User: The target is small ribosomal subunit protein bS20 from Synechococcus sp.: MANNNSAKKRIEIAERNRLRNRTYKSSMRTLMKRCFSACDAYGSAPGEEAKASVQASLREAFSKIDKAVKVGVLHRNNGANQKSRLSSAVRKVLEPTS

The starting design is a 67-residue minibinder: RRRGRWRDFFRRFRRRRRRADDDDDDDAEDEEEIADILDDFPPPVAEAFAEFFADFLDAMRANRRQQ

A model of the two together, with the target as the first chain:
């Protein structure tokens, strides 16, 4: 009789990878919410402390994006694009053009 | 009042992107929280964040298929 341990291992590896991807996705969403909230706070009460908080949350998001790329959860080209888009959105909050 | 505009946007976006796999339930809750934050932003800023977040979700889903 054939041994089915390889199929069992493949199911376990797929489940582990799914959980890892979900963990990174959840962490990324949390950092995105934090960054958006910091931008909202800056818009309500502009100041150097609020600006520093926005910049700190942006750095944390960039670090997590880089880590997601490093572990393979996010493709390198997507990581660079996401950092650029987030930076542009944050800039609209910090440096309005009017 | 523009309350709920971004909630509707992400709901339509989620509906179009849904597959047989329902791993996206966590996304719905986060999308609603993001929509509440975006309702407080000026429209040009809200649009930039909404487009970024939607593209981010698409990038995460696309990378899952590389297995």
């Amino acid at each position: 009789m054939a041994n089915n341990n390889s199929a069992k291992k493949r199911i376990e590896i797929a489940e582990r990878n799914r959980l890892r991807n979900r963990t990174y996705k959840s962490s990324m969403r949390t950092l995105m919410k934090r960054c958006f909230s910091a931008c909202d706070a800056y818009g309500s009460a502009p100041g150097e402390e609020a600006k520093a908080s926005v910049q700190a949350s942006l750095r944390e998001a960039f670090s997590k994006i880089d880590k997601a790329v490093k572990v393979g959860v996010l493709h390198r080209n997507n990581g660079a694009n996401q950092k650029s888009r987030l930076s542009s959105a944050v800039r609209k909050v910090l440096e309005p053009t009017s | 009042r523009r309350r709920g505009r971004w909630r509707d946007f992400f709901r339509r976006f989620r509906r179009r992107r849904r597959r047989a796999d329902d791993d996206d339930d966590d996304d719905a809750e986060d999308e609603e929280e993001i929509a509440d934050i975006l309702d407080d932003f000026p429209p040009p800023v809200a649009e930039a964040f909404a487009e970024f977040f939607a593209d981010f979700l698409d990038a995460m889903r696309a990378n899952r298929r590389q297995q």

What does the site look like?

Expert: It is mostly helical. The target's M28, M32, F36, C39, L86 and A89 form a hydrophobic patch, bordered by the basic R22, K25, R29, K33 and R85. The binder faces it with helix 2, rich in acidic residues, and helix 3, rich in phenylalanines. All structures and binding effects described here are computed predictions, not laboratory measurements.

User: Taking the start as the baseline, what does R16A+A48P+D55S do?

Expert: Predicted binding is greatly improved, and this variant becomes the baseline. In helix 3, P48 keeps alanine's contact with the target's A89 but leaves K92, while S55 rests against the target's R85 in place of a salt bridge. Position 16, in helix 1, has no stable target contact before or after. Proline may settle the early part of helix 3, but no single mutation can be credited.

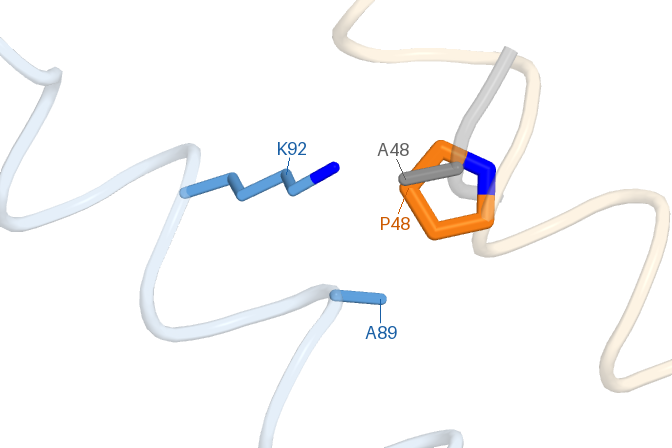
A48P beside the target's A89 and K92, with the old side chain gray, the new one orange and target residues blue. Each close-up shows one of several predicted models, with close polar atoms joined by dashes; only those that persist from model to model count as bonds in the text.

User: What about D30L+I37E+F41L+R64A?

Expert: Predicted binding is improved, so all four carry forward. In helix 2, L30 gives up a salt bridge to the target's R29 and lies against K25 and S26. E37 loses isoleucine's contact with the target's F36 but forms salt bridges with R29 and K33. Loop residue 41 still meets the target's F36, and position 64 still only grazes N21. The acid may be better placed at 37, leaving leucine to cover the hydrocarbon stem of the target's K25.

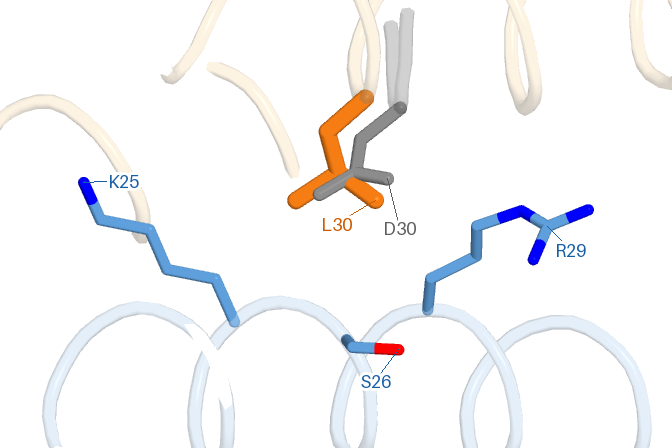
D30L with the target's K25, S26 and R29.

User: How does I34V+V45I fare?

Expert: It gives slightly improved predicted binding and becomes the baseline. The smaller V34 in helix 2 stays against the target's R29 and M32 but no longer reaches F36. The larger I45 in helix 3 shifts from the target's V93 to C39 and D40. Both remain branched and hydrophobic, which suggests a small refinement of fit.

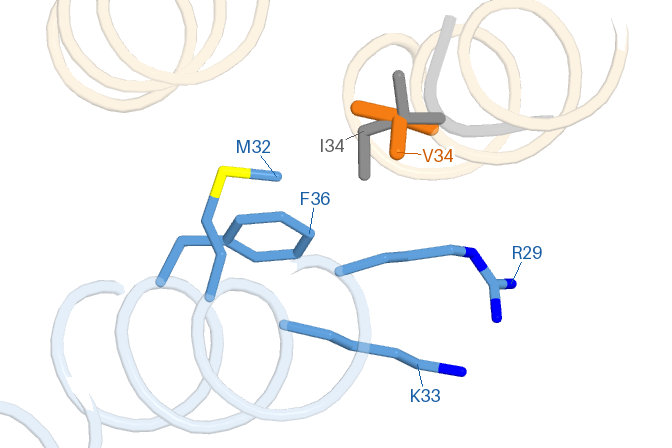
I34V with the target's R29, M32, K33 and F36.

User: And L30E+L41Y+F49M+F56Q?

Expert: Predicted binding is sharply reduced, and the baseline stays. The variant cannot be placed reliably on the target, so only the old contacts offer clues. The binder's F49 sits among the target's M32, C35, F36, C39, L86 and A89, and its F56 meets M28, L74 and Q82. The binder's L30 covers the target's K25, and its L41 touches F36 and D40. Losing both aromatic rings plausibly disrupts the hydrophobic core of the interface, though the leucine replacements may contribute.

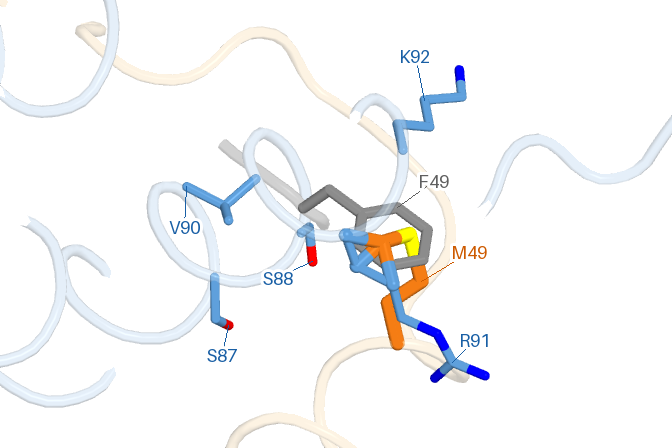
F49M, with the baseline binder superimposed on the variant, and the target's S87, S88, V90, R91 and K92.

User: What happens with R12E+D22E?

Expert: This pair has reduced predicted binding and is dropped. Neither position 12 in helix 1 nor position 22 in a loop holds a target contact, before or after. Elsewhere, the binder's F52 loses the target's I65, and its I45 gains V93. These shifts do not clearly explain the result.

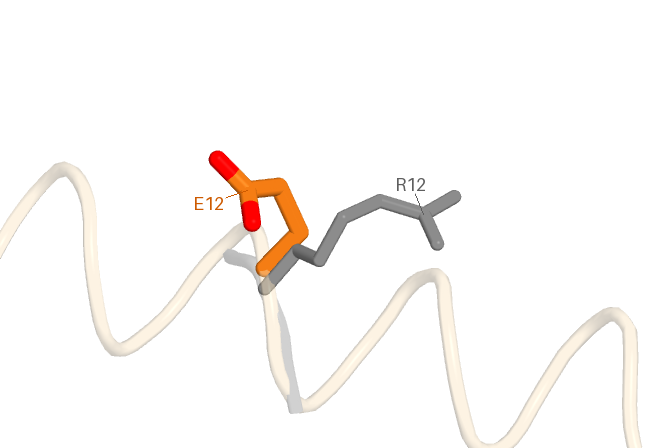
R12E, with no target residue near enough to show.

User: What is the effect of D26Q+I45N+F52W?

Expert: Predicted binding is greatly reduced, so none is kept, and the new arrangement is too uncertain to read. In the baseline, D26 in helix 2 forms salt bridges with the target's R18 and R22. On helix 3, I45 touches the target's C39 and D40, and F52 nestles among M28, M32, I65, Q82 and L86. The lost charge, the polar asparagine or crowding by tryptophan could each be responsible.

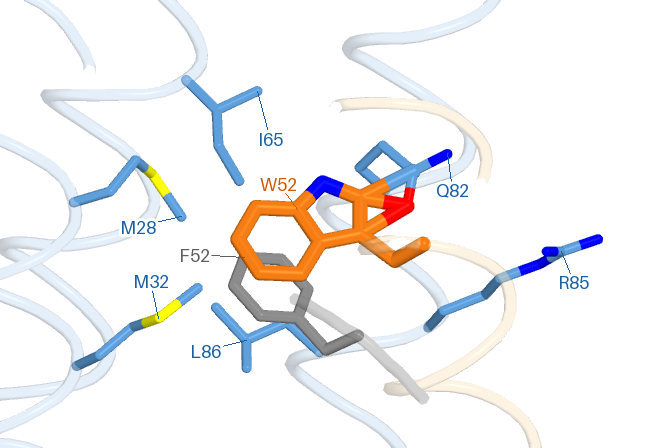
F52W with the target's M28, M32, I65, Q82, R85 and L86.

User: How about F13R+D36E?

Expert: Predicted binding is slightly improved, and both join the baseline. Position 13 in helix 1 and position 36 in helix 2 make no lasting target contact in either form. The binder's I45 moves from the target's C39 and D40 to V93, but the contacts leave the gain unexplained.

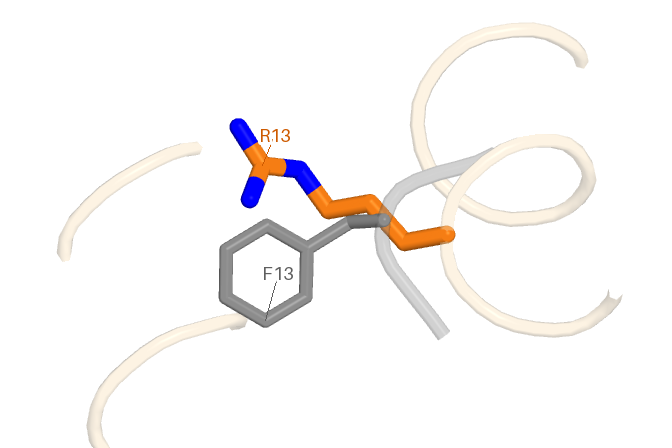
F13R, with no target residue in range.

User: What does R1Q+D22E+F53W do?

Expert: It leaves predicted binding essentially unchanged, and the baseline stands. Loop positions 1 and 22 stay off the interface. In helix 3, W53 keeps phenylalanine's contacts with the target's R29 and M32 and adds M28. There seems to be room for a larger ring here, without an evident benefit in this combination.

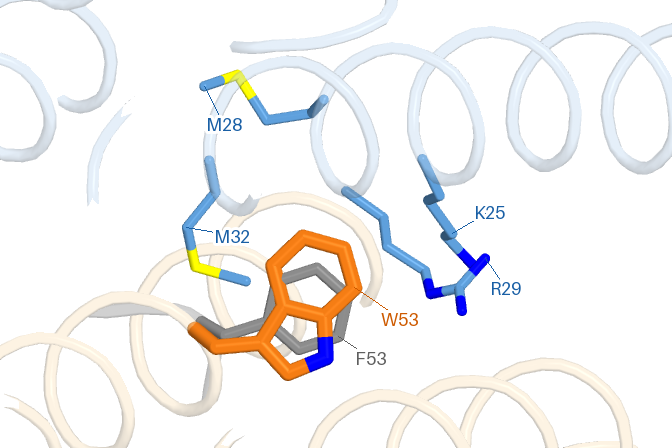
F53W with the target's K25, M28, R29 and M32.

User: And V34T+L38Y?

Expert: Predicted binding is strongly reduced, and the variant is set aside with no dependable placement on the target. In the baseline's helix 2, V34 lies against the target's R29 and M32, and L38 against F36. Threonine is about valine's size but polar, while tyrosine adds both bulk and a hydroxyl. Either may fit poorly against this largely hydrophobic surface.

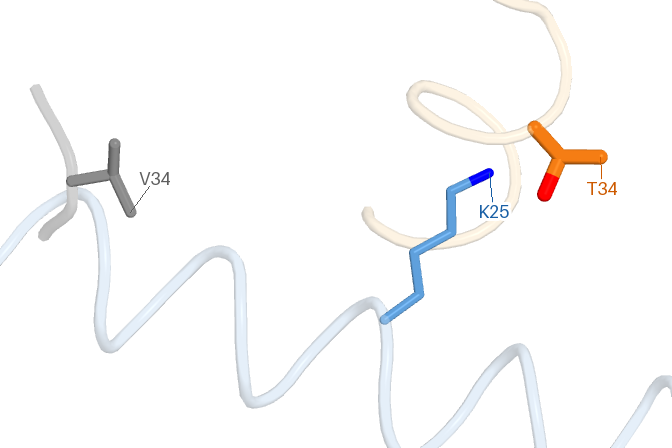
V34T, with the baseline binder superimposed on the variant, and the target's K25.

User: What comes of L30D+L41F+P48E+S55D?

Expert: The result is greatly reduced predicted binding, so the baseline holds. The binder's D30 forms salt bridges with the target's K25 and R29, where leucine simply covered K25. Its E48 adds a bridge to the target's K92, and its D55 trades hydrogen bonds to Q82 and R85 for a bridge to R85. Its F41 adds contact with the target's C39. The contacts alone do not explain the loss. Charged groups may pay more to shed water than they recover by pairing, or removing proline may alter helix 3.

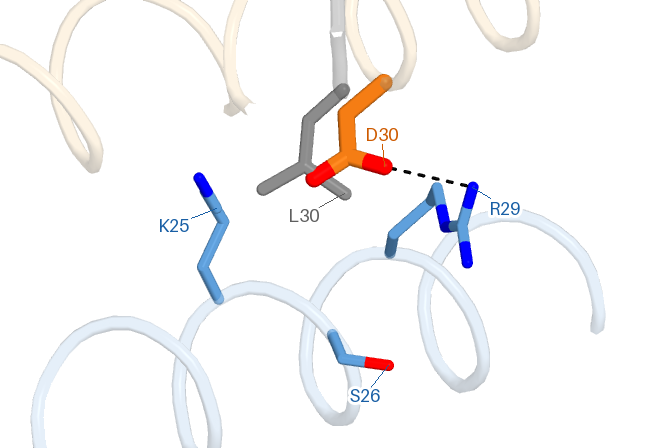
L30D with the target's K25, S26 and R29.

User: How does R19A+P44R+Q66A compare?

Expert: Predicted binding is about unchanged, and these are not adopted. Early in helix 3, R44 gains a hydrogen bond to the backbone of the target's V93, where proline had no stable contact. At that helix's far end, A66 loses a faint touch on the target's H75. Position 19 in helix 1 remains uninvolved. A peripheral hydrogen bond may be worth little in competition with water.

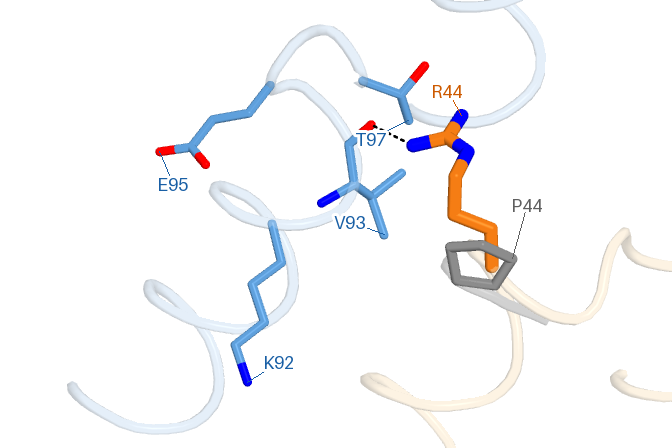
P44R with the target's K92, V93, E95 and T97.

User: What about R14Q+D25P+P44S?

Expert: Predicted binding is improved, making this the baseline. The positions lie in helices 1, 2 and 3 respectively, and none engages the target steadily before or after, though the binder's I45 regains the target's D40. The effect may be indirect: proline and serine both suit helix starts, and could help position the helices that do make contact.

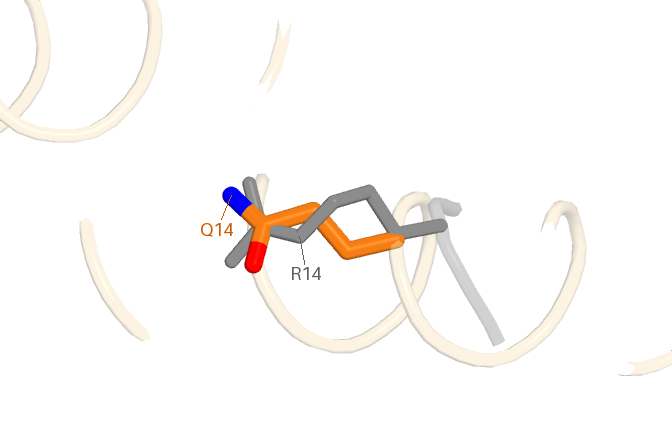
R14Q, with no target residue close enough to draw.

User: What happens with L41R+F56T+N63L?

Expert: Predicted binding is severely reduced, and the variant is discarded. Its position on the target is uncertain. In the baseline, loop residue L41 touches the target's F36 and D40. Along helix 3, F56 meets the target's M28 and Q82, and N63 hydrogen-bonds to the backbone of G72 and V73. Arginine brings charge to the hydrophobic patch, threonine fills less space than a ring, and leucine's side chain cannot hydrogen-bond. Any of these could matter.

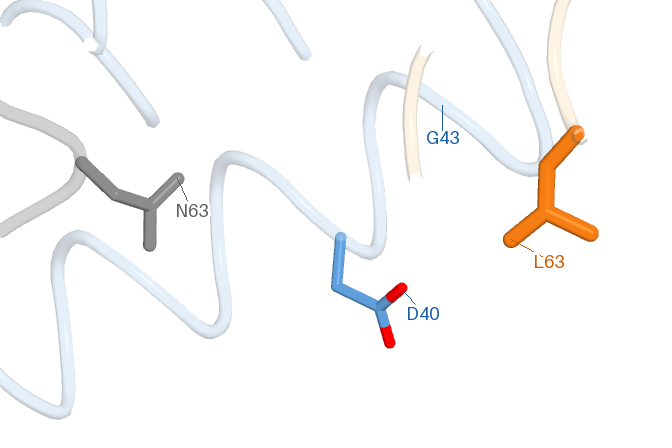
N63L, with the baseline binder superimposed on the variant, and the target's D40 and G43.

User: And W6M+Q14K+P25E+D40E?

Expert: Here predicted binding is reduced, and the baseline is retained. Binder positions 6 and 14 in helix 1, and 25 and 40 in helix 2, have no consistent target contact either way. Elsewhere, the binder's D24 loses its salt bridge to the target's K25, its I45 leaves V93, and its Q67 loses a hydrogen bond to the backbone of G72. Removing P25 might loosen neighbouring D24, but that mutation is not isolated.

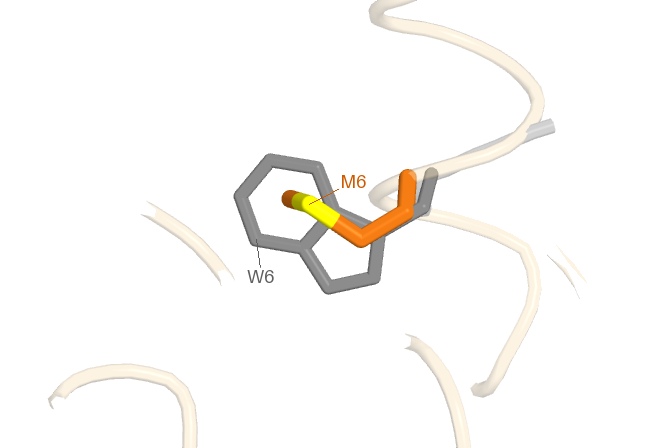
W6M, with no target residue nearby to show.

User: Which design is best overall?

Expert: It is the baseline reached with R14Q+D25P+P44S: RRRGRWRDFFRRRQRARRRADDDDPDDAELEEEVAEELDDLPPSIAEPFAEFFASFLDAMRANARQQ

It carries F13R+R14Q+R16A+D25P+D30L+I34V+D36E+I37E+F41L+P44S+V45I+A48P+D55S+R64A. Predicted binding is greatly improved over the start, and the interface is modelled with confidence.

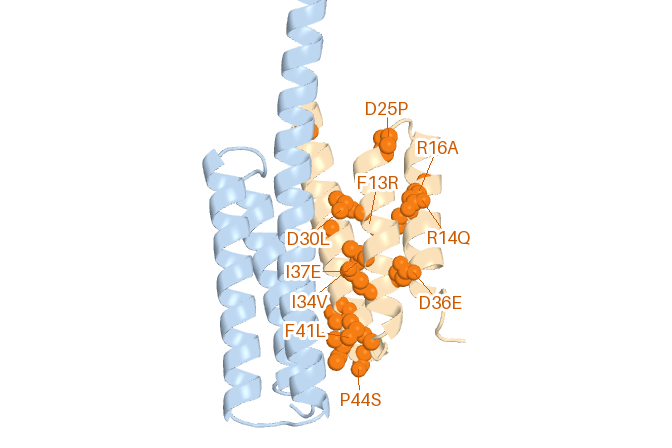
The final complex, with the target pale blue, the binder pale orange and side chains that differ from the start as orange spheres.

User: What does this target want from a binder?

Expert: The predictions favor a hydrophobic centre. The binder's F49, F52, F53 and F56 cover the patch around the target's M28, M32, F36 and L86, supported by aliphatic side chains at binder positions 34, 38, 41 and 45.

Around that centre, they favor acids at binder positions 24, 26, 27, 33 and 37, facing the target's R18, K25, R29 and K33. The binder's S55 offers neutral hydrogen bonds to the target's Q82 and R85, as its N63 does to the backbone of G72 and V73. The favored design also has L30, P25 and P48, although each arrives alongside other mutations.

The predictions argue against combinations that strip the rings from binder positions 49 and 56, or that bring polar or bulkier groups into 34, 38, 45 and 52, whereas 53 appears to tolerate tryptophan. They also disfavor acids at 30, 48 and 55 together with F41: even on this basic target, extra salt bridges do not guarantee improved predicted binding.